User: How does a nanobody hold a surface where acidic side chains sit beside small greasy patches? Grease wants burial, while carboxylates want a partner or water. The target is an actinomycete Asp23/Gls24 family envelope stress response protein, perhaps one domain of it.
Target: MTGNPEPAGFGELADRIAQAARDCSGVADLAAGPSGNAGTYLPGRIVRGVVLRDTEVEIHVVARYGPPLPEVAAQVQRAVAPLVPGGAVHVAIDDIVDDTVDDTVDDTATPEPSPRADPG
Starting nanobody, the first parent sequence: QVQLVETGGGLVQTGGSLRLSCKASGRTLGILAMGWFRQAPGKERDFVAKINWADGSATYADSVKGRFTISRDNASNMVYLLMNNLKPEDTAVYYCAASVTLSRRDYDPDTMDYWGQGTQVTVSS

Here is the predicted structure of the unmutated complex.
Amino acid sequence: MTGNPEPAGFGELADRIAQAARDCSGVADLAAGPSGNAGTYLPGRIVRGVVLRDTEVEIHVVARYGPPLPEVAAQVQRAVAPLVPGGAVHVAIDDIVDDTVDDTVDDTATPEPSPRADPG
Amino acid sequence: QVQLVETGGGLVQTGGSLRLSCKASGRTLGILAMGWFRQAPGKERDFVAKINWADGSATYADSVKGRFTISRDNASNMVYLLMNNLKPEDTAVYYCAASVTLSRRDYDPDTMDYWGQGTQVTVSS
């Protein structure tokens, strides 16, 4: 009769979806969408790239160069579908990166200070 | 933000059958389980059946195993309870329930996050 605890809510769901997408071999990272603000906004944090709607989830990713993009999208859909079994999963590939050509030199010297000019 | 609406209740004779339906609407994206509980007058709300929304696996109260079947249609956000071989002790208000978390405590109504209004099932001799 007394009220139930607040449901775990969309924050926990968004976190699980984001992790499932990141774990896909064809995905380099989550992305912010065309407007730069795609995500689930929670108290004190954002789950970037995961947009939870009433009956569907929209997932924005950066794909790795190599696999055909429809295969990457299907990979993400397959990974996420069990987390939203009654919902539709829409995957948007915002960008492609080619990290197979990483030519980073093994540098033991002190790194240069990184630029900190954030536009926001 | 989730509404659950039960239909299909009514009066039936002992040995008869009914199928209850529950439609989930609103912000249903995060539903991971749906199920049925029942409450007879003067009694606590008792577990009947629950279905895992992802894989379709179901659990049942011992008193209804073999007689009741829970099923789902994910595309329409419907859950059903087919009740066969009804007995007078099945008489109760049947409530549809949904959860946005998975819990191993199937019998515990406190694990459910949303409830319907209930539908009366009356089984006469």
């Amino acid at each position: 009769m007394t009220g139930n605890p607040e449901p775990a809510g969309f924050g926990e769901l968004a976190d699980r979806i984001a992790q499932a997408a990141r774990d896909c071999s064809g995905v380099a990272d989550l992305a912010a969408g065309p407007s730069g603000n795609a995500g689930t906004y929670l108290p004190g944090r954002i789950v970037r790239g995961v947009v939870l709607r009433d009956t569907e989830v929209e997932i924005h990713v950066v794909a790795r160069y190599g696999p055909p993009l429809p295969e990457v999208a299907a990979q993400v859909q397959r990974a996420v579908a069990p987390l939203v079994p009654g919902g539709a999963v829409h995957v948007a590939i915002d960008d492609i990166v080619d990290d197979t050509v990483d030519d980073t030199v093994d540098d033991t010297a002190t790194p240069e200070p990184s630029p900190r000019a954030d536009p926001g | 933000q989730v509404q659950l609406v039960e239909t299909g209740g009514g009066l039936v004779q002992t040995g008869g059958s009914l199928r209850l339906s529950c439609k989930a609407s609103g912000r249903t994206l995060g539903i991971l389980a749906m199920g049925w509980f029942r409450q007879a007058p003067g009694k606590e709300r008792d577990f009947v059946a629950k279905i895992n929304w992802a894989d379709g696996s179901a659990t049942y109260a011992d008193s209804v195993k073999g007689r009741f079947t829970i099923s789902r249609d994910n595309a329409s956000n419907m859950v059903y309870l087919l009740m066969n071989n009804l007995k007078p002790e099945d008489t109760a208000v049947y409530y549809c329930a949904a959860s946005v978390t998975l819990s191993r405590r199937d019998y515990d109504p406190d694990t459910m996050d949303y409830w319907g209004q209930g539908t009366q099932v009356t089984v006469s001799s």

Model: Two cautions come first. The structures are computed models, and every effect on binding described here comes from a calculated interface score, not from an experiment. Residue numbers simply count along each chain, so they don't follow an antibody numbering scheme. For the starting nanobody, the modelling doesn't settle on a trustworthy placement against the target, so its contacts can't be read.

User: Take a mutant with one edit in each binder CDR: L29→F in CDR1, A54→S in CDR2 and T101→F in CDR3. What happens?

Model: The combination is expected to reduce affinity, so the parent sequence stays. L29→F swaps a branched aliphatic chain for a flat aromatic ring, A54→S adds a hydroxyl, and T101→F replaces a small polar residue with a large greasy one. Neither parent nor mutant has a reliable pose, so contacts can't explain the drop or say which edit causes it.

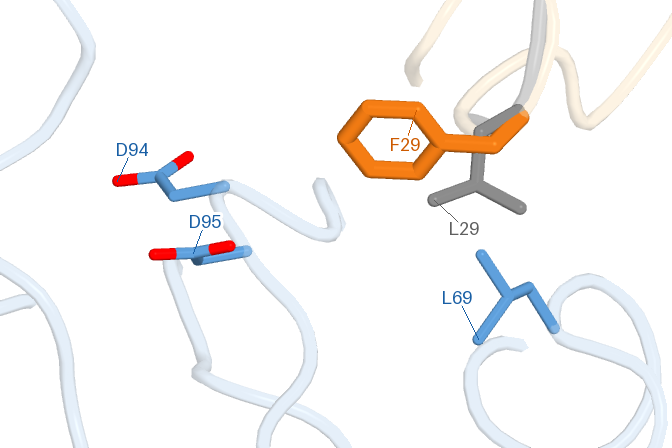
Close-up of binder edit L29→F, old side chain gray and new one orange, with target residues L69, D94 and D95 in blue. Dashes in these pictures mark polar contacts in a single prediction; only those that persist from model to model count as bonds in the text.

User: What about L29→I in CDR1 together with L102→M and R104→P in CDR3?

Model: This mutant is computed to be about neutral, and the parent sequence is kept. There is now a readable contact: binder I29 lies against target F10, T55, E56 and V84, and its backbone hydrogen-bonds with the backbone of target D54. Binder M102 and P104 make no lasting contact with the target. Isoleucine keeps leucine's greasy character but branches closer to the backbone, which plausibly suits this partly hydrophobic pocket. Whether the other two edits offset a benefit can't be told from this mutant alone.

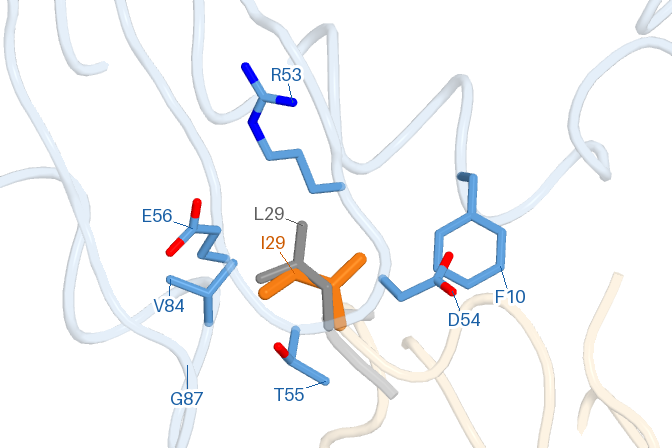
Close-up of binder edit L29→I with target residues F10, R53, D54, T55, E56, V84 and G87.

User: And L29→G with I31→V, both in CDR1, plus P109→D in CDR3?

Model: That set is computed to be unfavorable, and the parent sequence is unchanged. L29→G removes a whole greasy side chain, I31→V trims one slightly, and P109→D puts a negative charge where a rigid proline was. With no dependable pose before or after, the loss can't be pinned on one of them. Losing the hydrophobic side chain at 29 is a reasonable suspect, but only that.

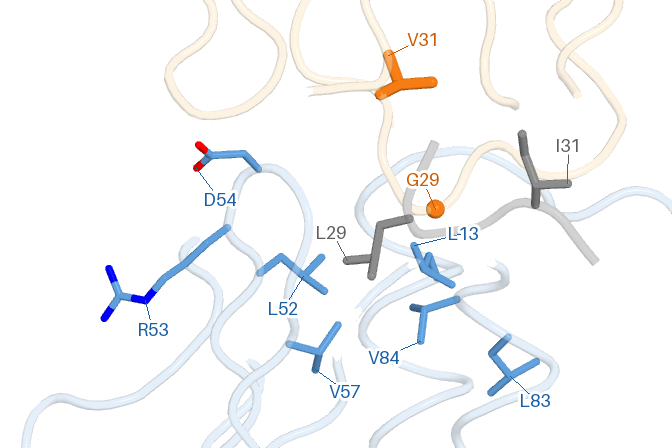
Close-up of binder edits L29→G and I31→V with target residues L13, L52, R53, D54, V57, L83 and V84.

User: Try L29→F again, now with V100→D and D113→A in CDR3.

Model: The mutant is expected to reduce affinity, and the parent sequence carries on. V100→D trades a greasy side chain for a negative one, while D113→A deletes a negative one. The interface is again unresolved on both sides of the comparison. An added acid could be unwelcome near so acidic a target, but the models show no contact that tests this.

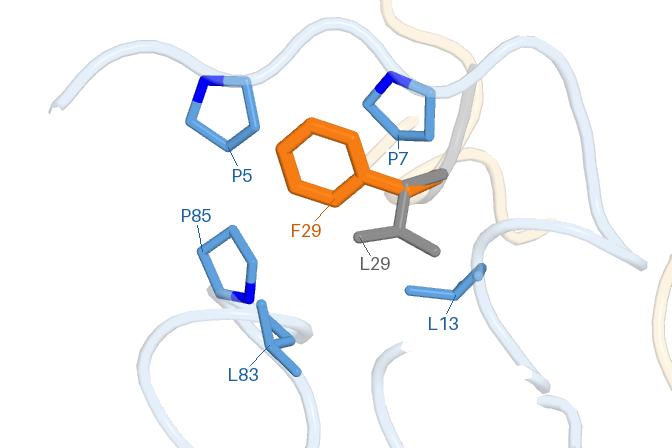
Close-up of binder edit L29→F with target residues P5, P7, L13, L83 and P85.

User: What does L29→I do as the only edit?

Model: It is computed to be favorable, and I29 enters the parent sequence. The binder's I29 rests against target D54, T55, E56, V84 and G87, and its backbone hydrogen-bonds with that of D54. The likely reason is that a compact, branched aliphatic chain fills this spot well. Since the same edit is neutral alongside L102→M and R104→P, that pair together seems to cancel its benefit, though which of the two matters stays open.

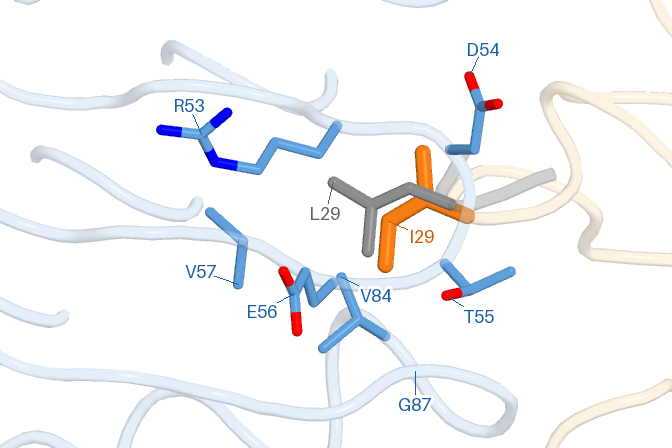
Close-up of binder edit L29→I with target residues R53, D54, T55, E56, V57, V84 and G87.

User: Next door in CDR1 sits R27. What if R27→Y is made on this new parent sequence?

Model: R27→Y is expected to reduce affinity sharply, so R27 stays. In the parent sequence, this arginine forms salt bridges with target E6 and D54, lies along F10 and D54, and hydrogen-bonds through its side chain to the backbone of L52. With tyrosine, the model loses its reliable pose. Tyrosine is neutral, so it can't replace a positive charge held between two acids, which probably accounts for much of the loss.

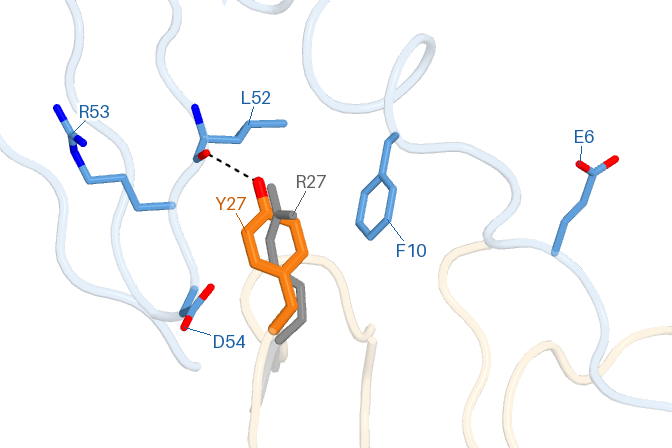
Close-up of binder edit R27→Y with target residues E6, F10, L52, R53 and D54.

User: Could the charge move over by one? Consider G26→R and R27→N in CDR1, with T101→H in CDR3.

Model: That mutant is computed to be strongly unfavorable, and none of its edits is kept. Binder G26 only grazes target D54 and T55, R27 holds the acidic contacts just described, and T101 lightly meets E12. After the edits, no credible pose remains. Asparagine has no charge to pair with E6 and D54, and an arginine at 26 evidently doesn't make up for that. The three edits come together, so their shares can't be separated.

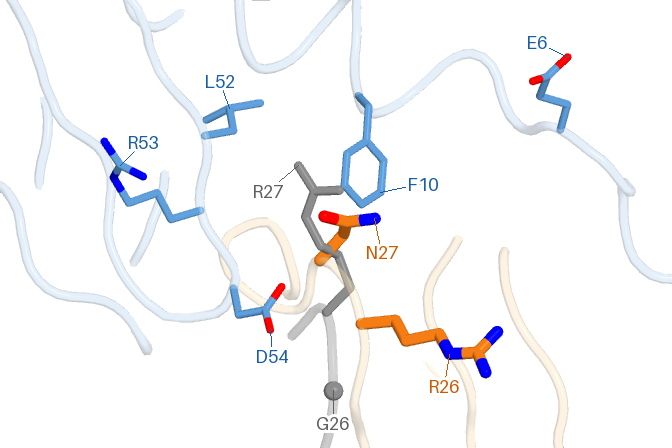
Close-up of binder edits R27→N and G26→R with target residues E6, F10, L52, R53 and D54.

User: In CDR3, what does R104→S do alone?

Model: It is computed to make little difference, and R104 remains in the parent sequence. Neither the arginine nor the serine holds a lasting contact with the target. Elsewhere, binder Y114 comes to rest on target P7, with no clear effect on the prediction. A side chain that touches nothing steadily has little to lose, which fits the flat result.

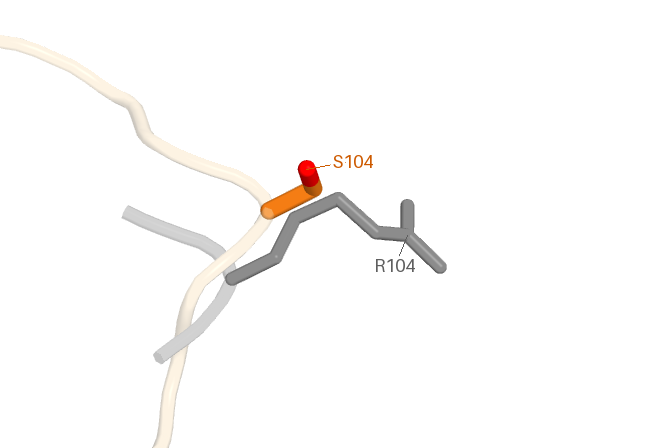
Close-up of binder edit R104→S, where no target residue is close enough to be drawn.

User: Now put R104→S together with T101→P and S103→T, all in CDR3.

Model: The trio is expected to enhance affinity, and all three edits join the parent sequence. Before, T101 has only a light contact with target E12, and S103 and R104 have nothing steady. Afterwards, P101 sits on target G9, while T103 and S104 brush A8 and G9. The whole pose shifts: binder N74 gains contact with P85 and Y107 with E12, while A54 loses P85. Small side chains probably allow a close approach to this small-residue stretch. R104→S alone is neutral, so the gain depends on T101→P, S103→T or the combination.

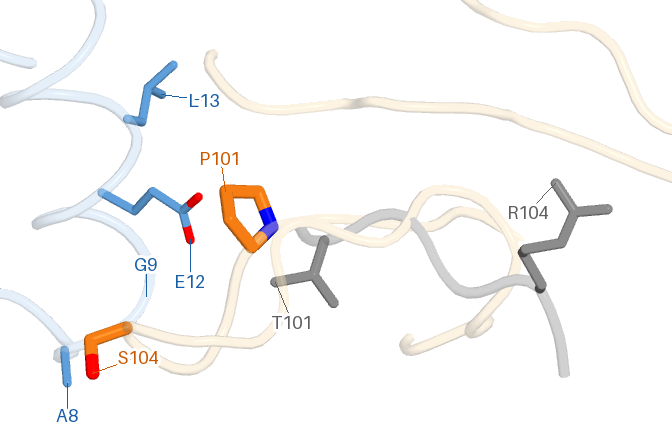
Close-up of binder edits T101→P and R104→S with target residues A8, G9, E12 and L13.

User: Back to CDR1: G26→Y would add a large aromatic ring near D54 and T55. What is its effect?

Model: G26→Y is computed to be strongly unfavorable, so the glycine stays. In the parent sequence, G26 makes only slight contact with target D54 and T55, and with tyrosine the confident placement disappears. A bulky ring may simply not fit so close to the target, next to the residues that hold D54.

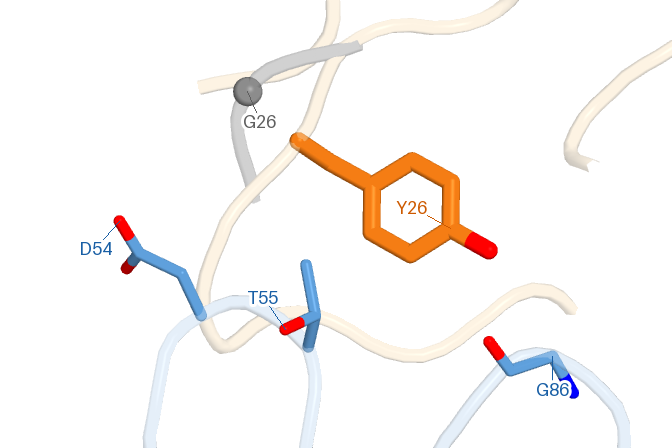
Close-up of binder edit G26→Y with target residues D54, T55 and G86.

User: Then is G26→A, a far smaller change, any different?

Model: No: G26→A is also expected to reduce affinity sharply, and the parent sequence keeps G26. The slight contacts with target D54 and T55 again give way to an unreliable pose. Alanine adds just one methyl group, so size at the interface is a weaker explanation here. Glycine's unusual backbone freedom may matter more, and that would fit the tyrosine result too.

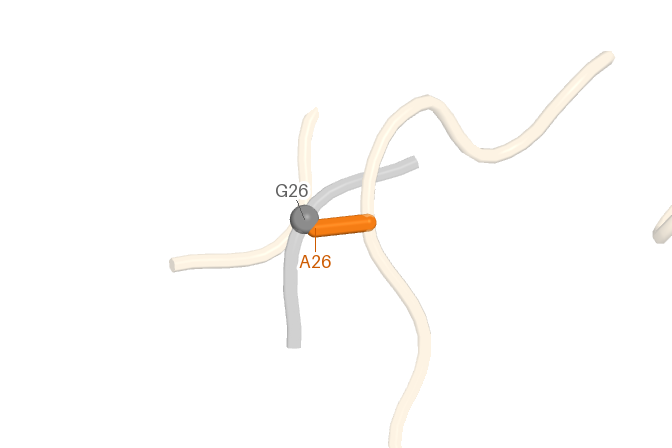
Close-up of binder edit G26→A, where no target residue is close enough to be drawn.

User: Y107 in CDR3 leans on the target's helix. What does Y107→D do?

Model: Y107→D is computed to be favorable, and D107 enters the parent sequence. The tyrosine lies against target E12, L13 and R16, whereas the aspartate has no steady contact. The changes appear elsewhere: P101 gains a backbone-to-backbone hydrogen bond with F10, and S104 hydrogen-bonds to E12, though R27 gives up its salt bridge with D54. Perhaps removing the large ring lets the neighboring CDR3 residues settle better.

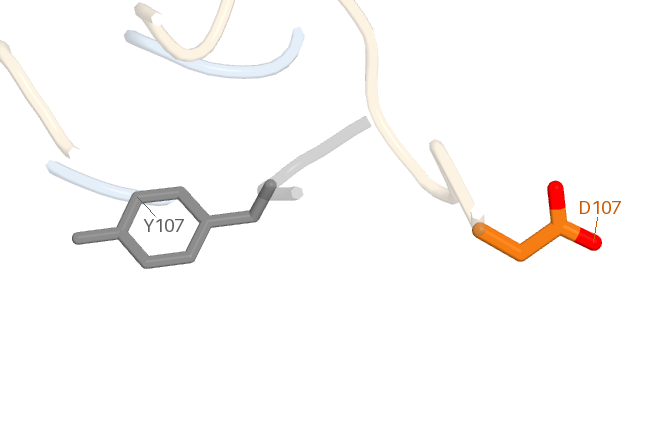
Close-up of binder edit Y107→D, where no target residue is close enough to be drawn.

User: What of T28→P and I29→L in CDR1, with L102→I in CDR3?

Model: Together they are expected to reduce affinity by a wide margin, and the parent sequence holds. Binder T28 and I29 each hydrogen-bond through the backbone with target D54, I29 also covers D54, T55, E56 and V84, and L102 rests on P7. The mutant has no dependable pose. Proline's backbone has less hydrogen-bonding capacity than threonine's, so T28→P may weaken the hold on D54, but the three effects can't be untangled.

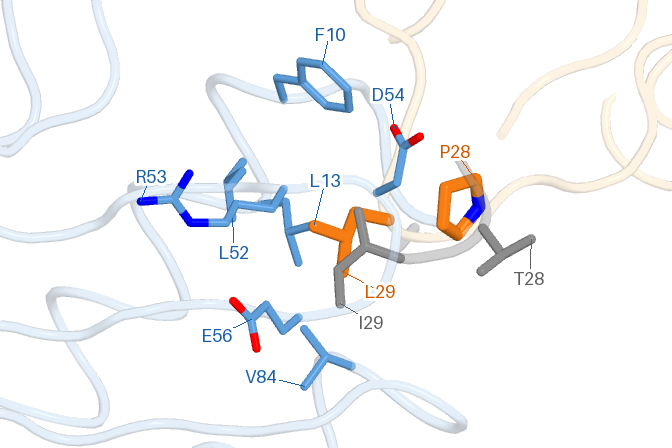
Close-up of binder edits I29→L and T28→P with target residues F10, L13, L52, R53, D54, E56 and V84.

User: And a CDR3 mutant with P101→Y, L102→E and S104→K?

Model: It is computed to be strongly unfavorable, so the parent sequence stands. This one is instructive because contacts are plentiful. Y101 covers target F10, E12 and L13 and hydrogen-bonds to R16, E102 lies on P7 and F10, K104 forms a salt bridge with E12, and R27 regains D54. What disappears is P101's backbone hydrogen bonding with G9 and F10, along with its contact with G9. That loss may outweigh the gains, but the contacts don't settle the matter.

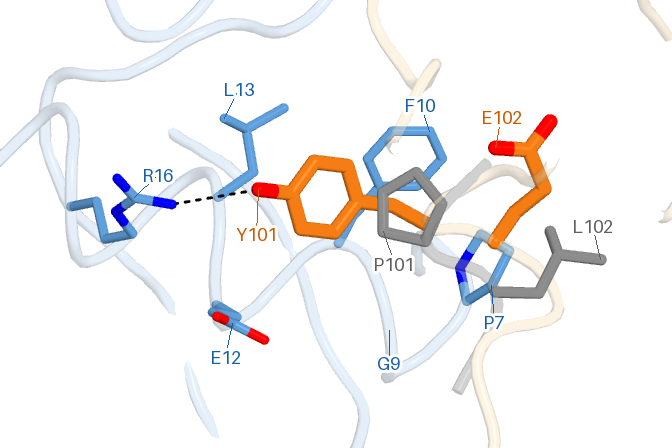
Close-up of binder edits P101→Y and L102→E with target residues P7, G9, F10, E12, L13 and R16.

User: Suppose I29→F, A54→S and S104→R are combined, one edit per CDR.

Model: That mutant is expected to reduce affinity greatly, and nothing is carried forward. I29 holds the patch around target D54 and V84, A54 lightly meets P82 and P85, and S104 hydrogen-bonds to E12. Once edited, the complex has no trustworthy pose. The broad ring of phenylalanine may fit isoleucine's place poorly, yet the other two edits could share the blame.

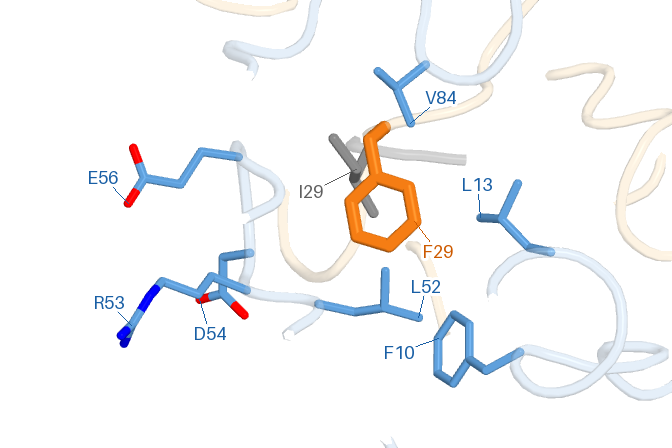
Close-up of binder edit I29→F with target residues F10, L13, L52, R53, D54, E56 and V84.

User: What does S104→L do on its own?

Model: S104→L is computed to be strongly unfavorable, and S104 is retained. The serine's hydrogen bond to target E12 goes, and the leucine finds no steady contact. Gains elsewhere don't rescue it: R27 regains its salt bridge with D54, I29 reaches F10, and A54 meets P85. A leucine side chain can't hydrogen-bond to an acid, which probably explains part of the loss.

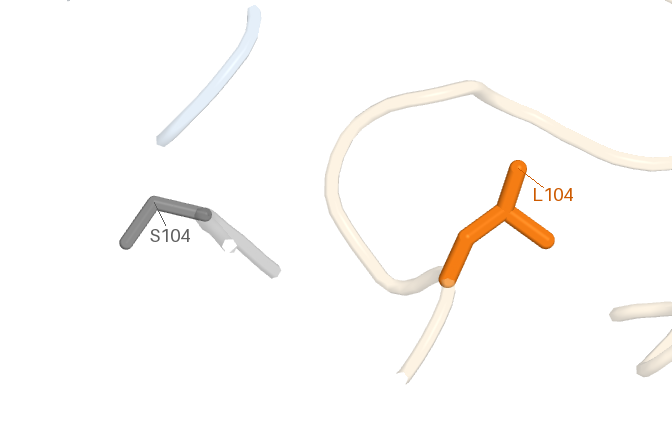
Close-up of binder edit S104→L, where no target residue is close enough to be drawn.

User: Which sequence comes out best, and what does this target want from a binder?

Model: The best is the parent sequence carrying L29→I, T101→P, S103→T, R104→S and Y107→D. It is predicted to bind far better than the start, through an interface modelled with moderate confidence.
Final nanobody: QVQLVETGGGLVQTGGSLRLSCKASGRTIGILAMGWFRQAPGKERDFVAKINWADGSATYADSVKGRFTISRDNASNMVYLLMNNLKPEDTAVYYCAASVPLTSRDDDPDTMDYWGQGTQVTVSS

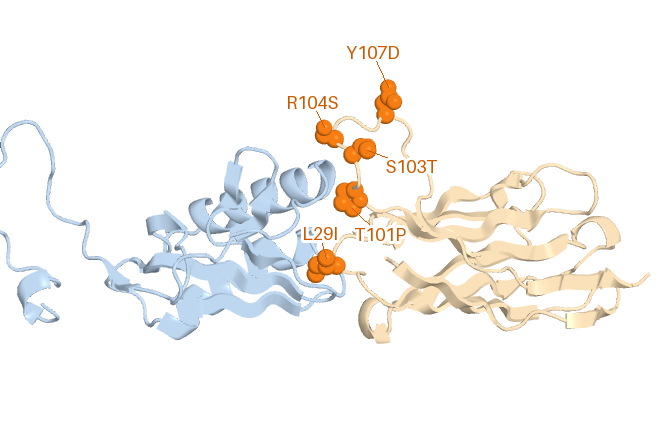
The whole final complex, with the target pale blue, the binder pale orange and the side chains that differ from the start shown as orange spheres.

In CDR1, the predictions favor a positive charge at 27, where R27 pairs with target E6, lies on F10 and D54, and reaches the backbone of L52. They favor glycine at 26, since even alanine is costly. At 29 they favor isoleucine, a compact greasy chain against T55, E56 and V84. Phenylalanine and glycine there appear only in losing combinations, so the case against them is weaker. T28 and I29 also hold D54 through their backbones, which makes proline at 28 a doubtful choice.

In CDR3, they favor P101 against G9 and F10, a greasy L102 on P7, and a small polar S104 beside E12. The evidence at 101 and 102 comes only from combined edits, but leucine at 104 is clearly disfavored by itself. At 107, aspartate is preferred to tyrosine although it touches nothing steadily. The broader lesson is to match the acids with charge or hydrogen bonds, cover the greasy patches with compact side chains, and not assume that more contacts mean tighter predicted binding.